How does a small protein take hold of a site that is part bare backbone, part hydrocarbon and part charge? Exposed strand backbone offers hydrogen bonds only to a partner in the right geometry, nonpolar side chains need a matching shape, and charged groups are costly to take away from water. Our site, on a ChrR-like cupin domain-containing protein from Pseudomonadaceae, has all three features.

The target sequence is: MSTERAASSALQGRKTIAAKDAHWQPMHVADIKLDGVTMHLLVEADDRWRSYWMKMEAGSRSIMHRHSATEMLIVVEGSVTDCDGAVFRAADVVVYSVGSTHVLSSPRGCTLLVVESCASTLA

We begin with this 77-residue minibinder: MKTDQRFDKETGTGYVDLYDSDTGELRIEVSVEMPDGFDDITLTLKYGDDMTDDEVAAAFLIFIAAALAALLAARFN

Folding the sequences together gives this model.
């Protein structure tokens, strides 16, 4: 099974992103710069969906406000603590529904994959 | 489409492969390699020449998350 991937070389298109090549930018929420929090955009689709790396230095906090869209976090390294006291660690996946609010903190630092969307579809 | 997921312990790489259900042809492959930690992560999407930029972006967005979650689950179990 694992050696049955010879056909993948026939795929001519390729997009590669390495974490060491990331262009880390300060993260802003509602035009407020988050000290000790950086991000790197990975991909954006339909002007509404995006995914990015998010890195929180030890002791940093984010300010999260109500979103009109779904957000998913995957913890890659370290841990993050939600304002209700829940702690999420490497391999944990968290999904926040539309209308939720939260503030994240990371006493020891973390790296997350974030996938988010905005409510945007008009019938 | 039919999906197949696996983890290669030798390289520390998680894969998600998508096949055309009718032809069996491999259409998309996402891999996430993390041999040590985050700083060594590489994400790769391989795709067919006939995919548009929008299709590629959508595939990357969806299947990176899946491949990464699978890799992390395998690594920490």
């Amino acid at each position: 099974m694992s050696t049955e991937r010879a056909a993948s070389s026939a795929l001519q298109g390729r997009k590669t992103i390495a974490a060491k090549d990331a262009h880390w930018q300060p993260m802003h929420v509602a035009d407020i710069k988050l000290d000790g929090v950086t991000m790197h955009l990975l991909v954006e689709a339909d002007d509404r969906w995006r995914s990015y790396w998010m890195k929180m230095e030890a002791g940093s906090r984010s300010i999260m406000h109500r979103h009109s869209a779904t957000e998913m976090l995957i913890v890659v390294e370290g841990s993050v603590t939600d304002c209700d006291g829940a702690v999420f660690r490497a391999a944990d996946v968290v999904v926040y529904s539309v209308g939720s609010t939260h503030v994240l903190s990371s006493p020891r630092g973390c790296t997350l994959l974030v996938v988010e969307s905005c409510a945007s579809t008009l019938a | 489409m039919k999906t197949d997921q696996r983890f290669d312990k030798e390289t520390g790489t998680g894969y998600v492969d998508l096949y055309d259900s009718d032809t069996g042809e491999l259409r998309i492959e996402v891999s996430v390699e993390m041999p040590d930690g985050f700083d060594d992560i590489t994400l790769t999407l391989k795709y067919g020449d006939d995919m548009t930029d929008d299709e590629v972006a959508a595939a990357f967005l969806i299947f990176i998350a899946a491949a990464l979650a699978a890799l992390l689950a395998a690594r920490f179990n």

All the structures and binding effects we discuss are predicted by computation, and none is measured in a laboratory.

At the outset, the binder's fourth strand pairs with the target's backbone from Gly13 to Ile17. Binder Phe38, in the preceding loop, nestles among target Ala19, Trp24, Trp53, Val76, Glu77 and Thr111, while the binder's helix lays Phe60, Leu61, Leu68, Leu72 and Phe76 across the target's strands. A script chooses mutations in the binder, and each variant is built from and compared with the best design so far, the incumbent.

We start with p.Asp17Trp/p.Ala69Val, which scores far below the starting design. Binder Asp17, in the second strand, has no lasting contact with the target, and Ala69, in the helix, only grazes target Ile74. The variant cannot be placed on the target with confidence, and such sparse contacts do not explain why.

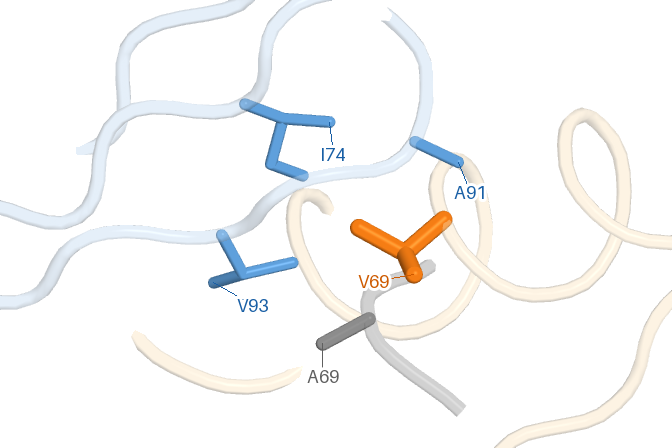
The p.Ala69Val mutation beside target Ile74, Ala91 and Val93, with the old side chain gray, the new one orange and target residues blue, as in every close-up. Throughout, dashed lines are the polar contacts of just the one model drawn; the text goes by what most predictions agree on, which may be fewer bonds.

For p.Leu26Glu/p.Phe60Val/p.Leu61Glu/p.Leu72Ala, predicted binding is much weaker, and no reliable complex emerges. In the incumbent, the binder's loop residue Leu26 touches target Leu11, while helix residues Phe60, Leu61 and Leu72 cover target side chains including Ile17, Val43, Trp49 and Val76. Charging two of these nonpolar residues and shrinking the other two plausibly removes too much hydrophobic contact.

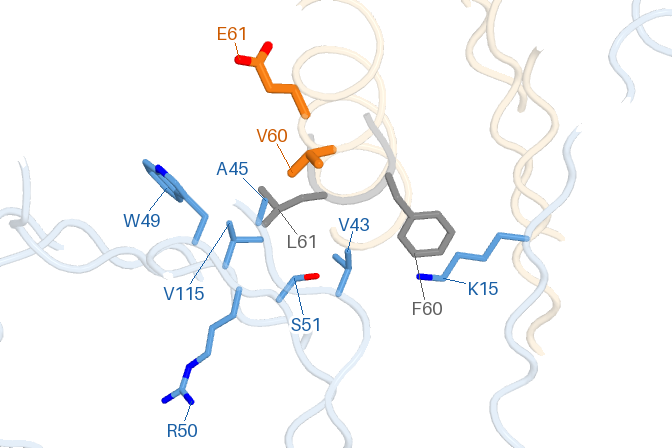
The p.Leu61Glu/p.Phe60Val mutations, laid onto the earlier design's pose, near target Lys15, Val43 and Trp49.

Next comes p.Leu45Ile/p.Asp54Asn, which is predicted to be advantageous. Binder Ile45 keeps the strand's backbone hydrogen bond to target Lys15 and now also rests against that residue; beta-branched side chains generally suit strands. In the helix, binder Asp54 had no steady partner, but Asn54 hydrogen bonds to both the backbone and side chain of target Asp46. A neutral amide can donate a hydrogen bond where a second carboxylate would be repelled. Either change could be responsible, and both are carried forward.

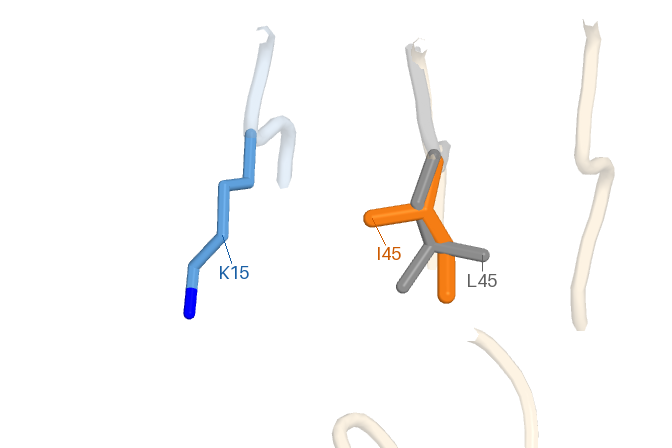
The p.Leu45Ile mutation next to target Lys15.

The variant p.Lys46Asp/p.Ala65Pro scores above the incumbent. Binder position 46, on the pairing strand, still touches target Leu11, and its reversed charge now makes a salt bridge with target Arg14. In the helix, Ala65 only skimmed the target, whereas Pro65 settles against target Met72 and Leu113. Proline usually strains a helix, so its extra contact may offset that cost here. We keep both mutations without knowing their separate contributions.

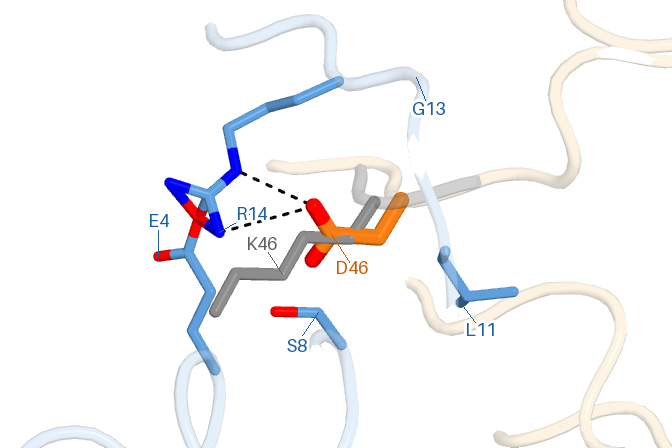
The p.Lys46Asp mutation with target Leu11, Gly13 and Arg14.

With p.Tyr15Trp/p.Leu26Lys/p.Glu29Lys/p.Pro65Val, predicted binding is far weaker. Binder position 15 stays off the interface, and positions 26 and 29 remain near target Leu11. Val65 keeps target Met72 but exchanges Leu113 for Ile74, while binder Phe60 and Leu61 lose some contacts. The helix may sit less well, although these modest changes hardly account for so large a drop.

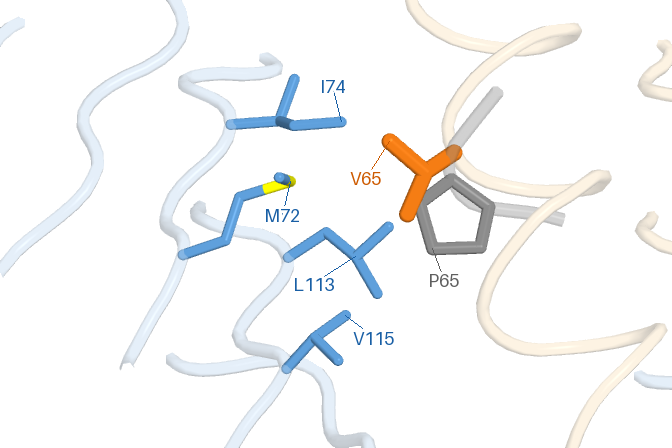
The p.Pro65Val mutation among target Met72, Ile74, Leu113 and Val115.

The combination p.Arg6Gly/p.Asp46His/p.Leu61Val/p.Pro65Ala is predicted to be damaging. Binder position 6 has no steady contact either way. His46 still touches target Arg14 but gives up the salt bridge, the shorter Val61 no longer reaches target Ala45 or Arg50, and Ala65 merely brushes the surface that proline covered. A lost charge pair and looser helix packing are both reasonable explanations.

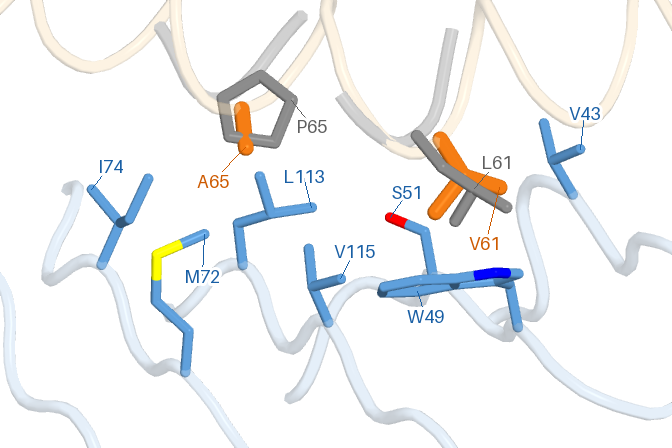
The p.Leu61Val/p.Pro65Ala mutations facing target Val43, Trp49, Met72 and Leu113.

Now consider p.Leu61Ile/p.Phe76Gln, which is predicted to be tolerated, with about no change. Binder Ile61 retains target Val43, Trp49 and Arg50, trading Ala45 and Ser51 for Glu44. At the helix's end, Gln76 keeps target Ala91 and lets go of Ala90, suggesting that an aromatic ring is dispensable there. The incumbent stays.

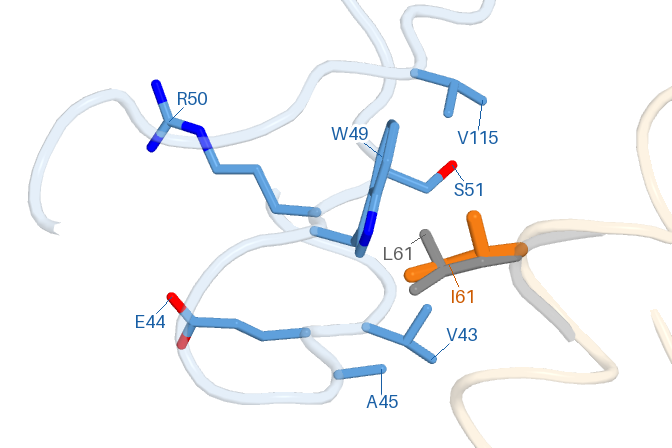
The p.Leu61Ile mutation with target Val43, Glu44, Trp49 and Arg50.

The variant p.Tyr15Gln/p.Phe38Pro/p.Leu43Ile/p.Pro65Ala scores far below the incumbent, and its position on the target is uncertain. Proline at binder position 38 removes the ring that lay by target Trp24 and Trp53, and it has no backbone NH to donate, which may matter for the hydrogen bond to target Glu77. That is an appealing explanation, but the binder also changes at Leu43, which touched target Leu42 and Trp53, at Pro65, and at the noncontacting Tyr15.

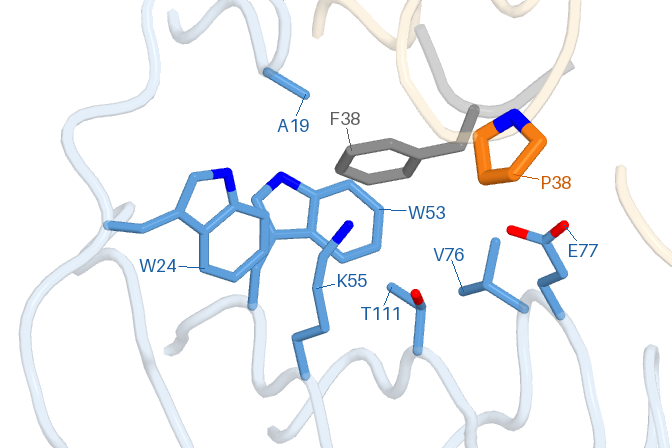
The p.Phe38Pro mutation amid target Trp24, Trp53, Val76 and Glu77.

Predicted binding is much weaker for p.Leu26Glu/p.Ile41Arg/p.Leu43Tyr/p.Ile45Gly, which yields no trustworthy pose. In the incumbent, binder residues 41, 43 and 45 form backbone hydrogen bonds with target Ala19, Ile17 and Lys15, and the first two also contact target Trp53. A charge, a bulky ring and a flexible glycine along this stretch could disrupt the pairing, while binder Glu26 puts another charge near target Leu11.

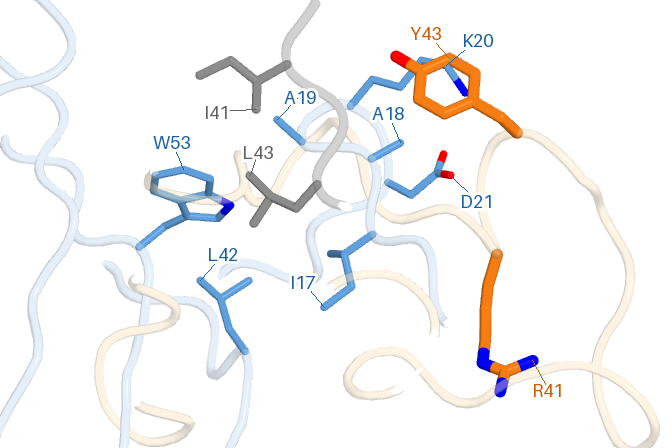
The p.Leu43Tyr/p.Ile41Arg mutations, overlaid on the earlier design's pose, beside target Ile17, Ala19, Leu42 and Trp53.

When we make p.Tyr15Phe/p.Phe76Leu, the variant scores about level with the incumbent. Binder position 15 again has no lasting partner. Leu76, like glutamine before it, holds target Ala91 and releases Ala90, so this end of the helix appears forgiving. Neither mutation is retained.

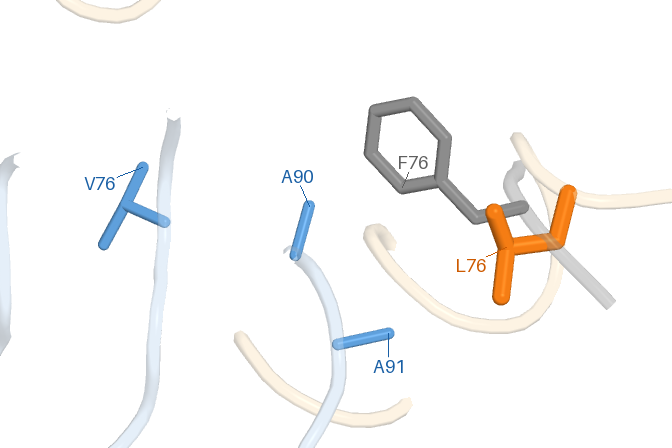
The p.Phe76Leu mutation near target Val76, Ala90 and Ala91.

The pair p.Phe60Val/p.Leu72Met is predicted to be severely damaging. Binder Phe60 spans target Ile17, Leu42 and Val43, but valine reaches only Val43. Binder Met72 preserves leucine's contacts with target Val76 and Ala91 and adds Ala90. Elsewhere, binder Asn54 loses its hydrogen bonds to target Asp46. The missing ring is the likelier cause, though it is not tested alone.

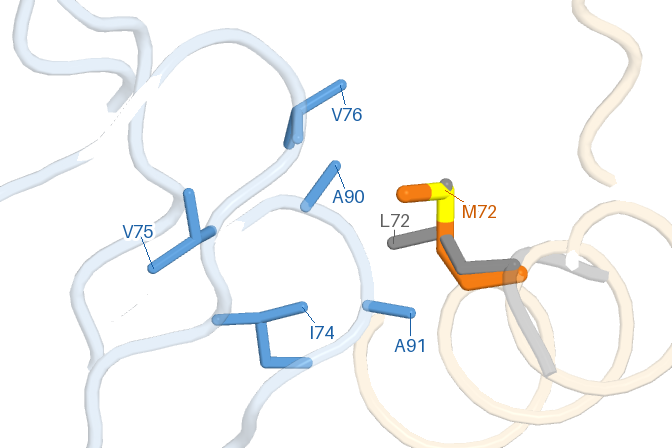
The p.Leu72Met mutation with target Val76, Ala90 and Ala91.

For p.Leu26Phe/p.Phe38Tyr, predicted binding is far weaker, with no dependable placement on the target. Tyrosine adds just a hydroxyl at binder position 38, but the space bounded by target Trp24, Trp53 and Val76 may offer it neither room nor a partner. We cannot separate that possibility from the effect of a larger binder residue 26 beside target Leu11.

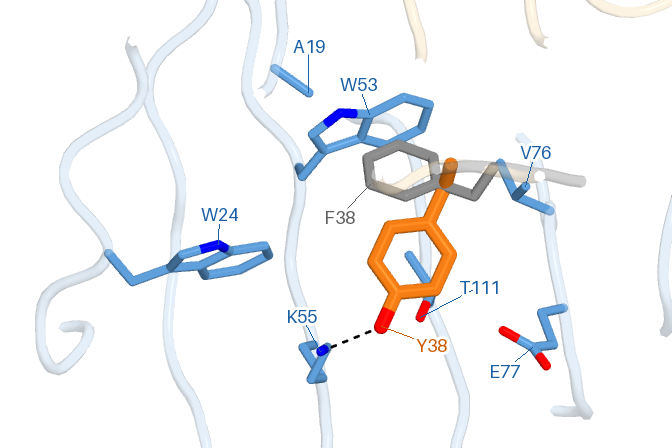
The p.Phe38Tyr mutation surrounded by target Ala19, Trp24, Trp53 and Val76.

The variant p.Asp36Ser/p.Leu43Met/p.Leu61Ile/p.Ile64Ala is predicted to be tolerated, with essentially no difference. Binder positions 36 and 64 lack steady target contacts before and after. Met43 keeps the backbone bond to target Ile17 and the contact with Trp53, though it loses Leu42, and binder Ile61 still lies against target Val43 and Trp49. Similar nonpolar side chains seem interchangeable here, and the incumbent stands.

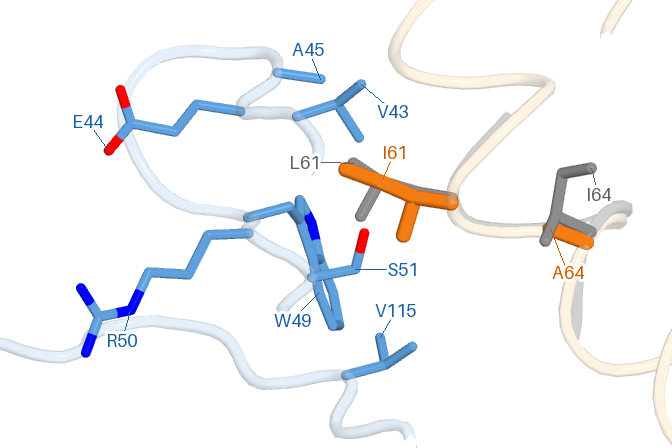
The p.Leu61Ile/p.Ile64Ala mutations opposite target Val43, Trp49 and Val115.

Turning to p.Thr44Leu/p.Tyr47Phe/p.Leu61Tyr/p.Phe76Trp, we find that it scores far below the incumbent. Binder positions 44, 47 and 76 keep their partners. Tyr61, however, touches only target Trp49 and Val115, abandoning Val43, Ala45, Arg50 and Ser51. Binder Asn54 and Ala57 also lose hold of target Asp46 and Ala45, as though the larger ring displaces that part of the helix.

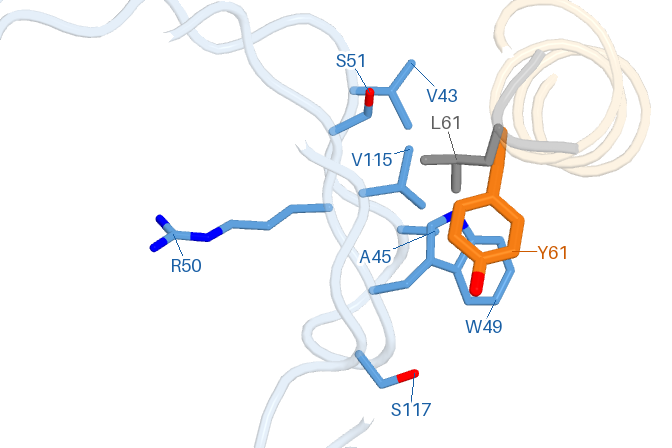
The p.Leu61Tyr mutation with target Val43, Ala45, Trp49 and Val115.

Predicted binding is weaker with p.Tyr47Asn/p.Ala69Met/p.Leu72Phe/p.Phe76Tyr. Binder Tyr47 lay against target Gly13 and Arg14 and made backbone bonds to Gln12 and Gly13; asparagine retains only the Gly13 bond. In the helix, Met69 gains contact with target Ile74 and Val93, Phe72 keeps leucine's partners, and Tyr76 releases target Ala90. A loosened end of the pairing strand may outweigh the added helix contact.

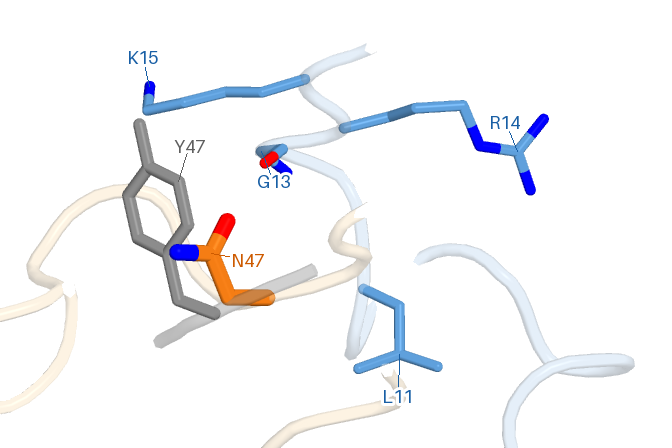
The p.Tyr47Asn mutation alongside target Gly13 and Arg14.

The pair p.Asn54Phe/p.Leu61Arg scores below the incumbent. Binder Phe54 cannot make asparagine's hydrogen bonds to target Asp46 and finds no replacement contact. Binder Arg61 still touches target Val43, Ala45 and Trp49, but loses Arg50 and Ser51 and brings a charge to a largely nonpolar patch. Either mismatch could explain the decline.

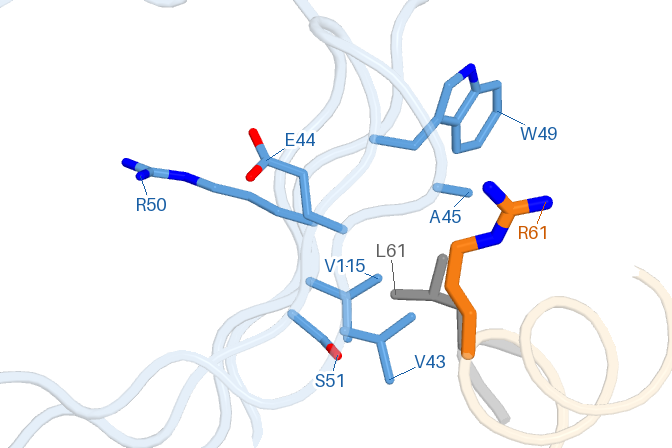
The p.Leu61Arg mutation near target Val43, Trp49 and Arg50.

The variant p.Leu43Met/p.Ala57Asn/p.Leu61Ile/p.Ala69Leu is predicted to be advantageous. Binder Asn57 trades alanine's contact with target Ala45 for one with Val43 and a hydrogen bond to the Glu44 backbone. Binder Leu69 reaches target Ile74, Ala91 and Val93, a nonpolar patch that alanine left almost untouched. Met43 now extends to target Leu113, and Ile61 to target Val115. Because those two appeared earlier in a neutral variant, positions 57 and 69 are the likelier contributors, though neither is isolated. All four enter the incumbent.

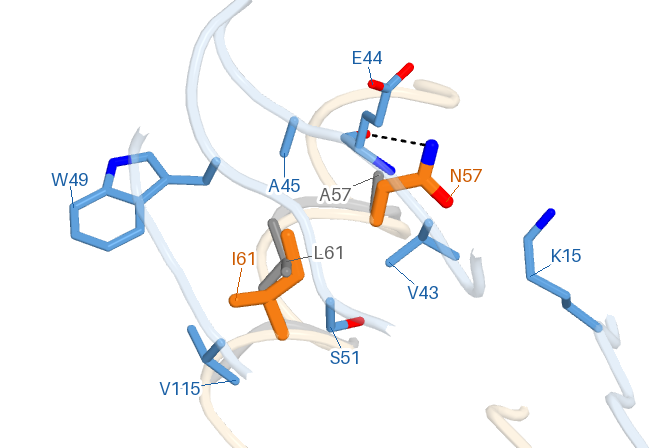
The p.Leu61Ile/p.Ala57Asn mutations with target Val43, Glu44, Trp49 and Val115.

With p.Phe38Ala/p.Gly48Ile/p.Phe60Tyr/p.Leu68Arg, predicted binding is much weaker. The binder shifts on the target. Its Ala38 loses both target tryptophans, and its Tyr60 leaves target Ile17, Leu42 and Val43 for Trp49 and Val115. Binder Arg68 keeps target Ile74 but loses Val76 and Leu113. A new contact between binder Ile48 and target Ala10 seems small compensation for three disturbed hydrophobic anchors.

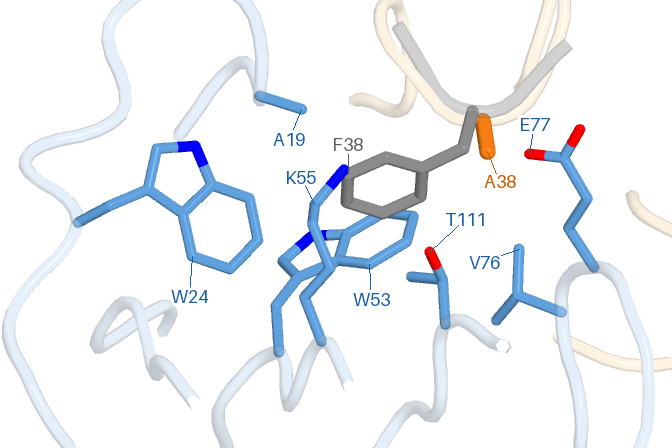
The p.Phe38Ala mutation with target Ala19, Trp24, Trp53 and Glu77.

The variant p.Glu29Gln/p.Ile64Ala scores about the same as the incumbent. Binder Gln29, in the third strand, gives up glutamate's salt bridge to target Arg5, and Ala64 loses a faint contact with target Leu113. Both interactions appear to add little, perhaps because they are peripheral. Neither mutation is kept.

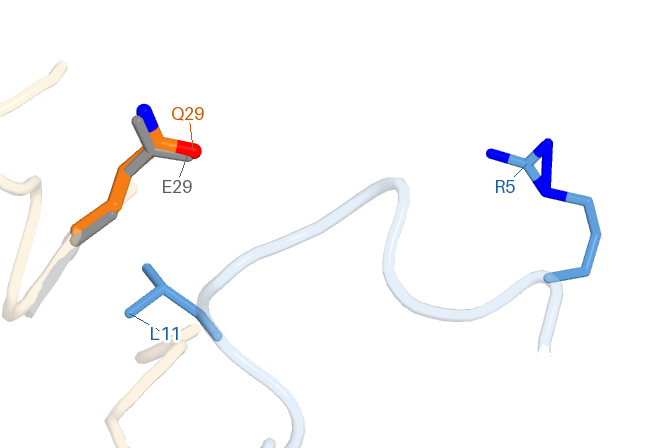
The p.Glu29Gln mutation near target Arg5 and Leu11.

The best design overall is therefore the starting sequence with p.Leu43Met/p.Leu45Ile/p.Lys46Asp/p.Asp54Asn/p.Ala57Asn/p.Leu61Ile/p.Ala65Pro/p.Ala69Leu. It scores far above the start, and its interface is predicted with confidence.

Its sequence is: MKTDQRFDKETGTGYVDLYDSDTGELRIEVSVEMPDGFDDITMTIDYGDDMTDNEVNAAFIIFIPAALLALLAARFN

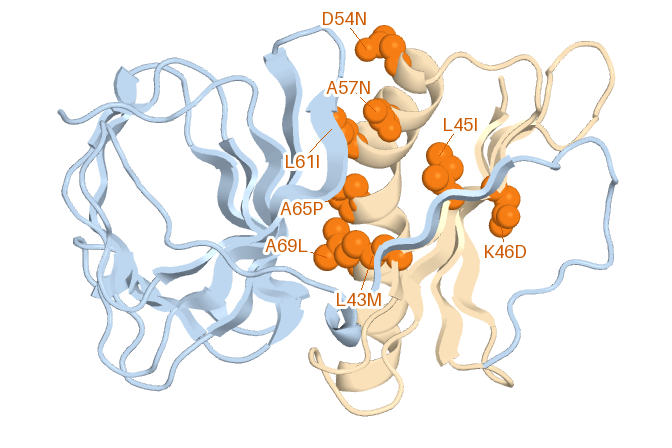
The whole final complex, with the target pale blue, the binder pale orange and side chains that differ from the start as orange spheres.

So what does this target want? Since the mutations always came in groups, each preference is an inference. The predictions favor a binder whose residues 41 to 47 pair with the target's backbone from Ala19 to Gln12, with aliphatic side chains at 41 and 45, leucine or methionine at 43, and tyrosine at 47. They favor aspartate at binder position 46, opposite target Arg14, and asparagines at 54 and 57 to engage target Asp46 and the Glu44 backbone.

For the hydrophobic contacts, they favor phenylalanine at binder position 38, between the target's Trp24 and Trp53, and at 60, over target Ile17, Leu42 and Val43. Binder position 61 suits leucine or isoleucine, 65 suits proline against target Met72, and leucines at 68, 69 and 72 cover the patch around target Ile74 and Ala91. Binder Leu26 is also worth keeping, since every variant that replaces it fares badly, whereas positions 64 and 76 allow some freedom. What the predictions disfavor is shrinking either phenylalanine anchor or adding a hydroxyl to it, putting a large ring at 61, loosening the paired strand, and placing charge against the target's nonpolar surface.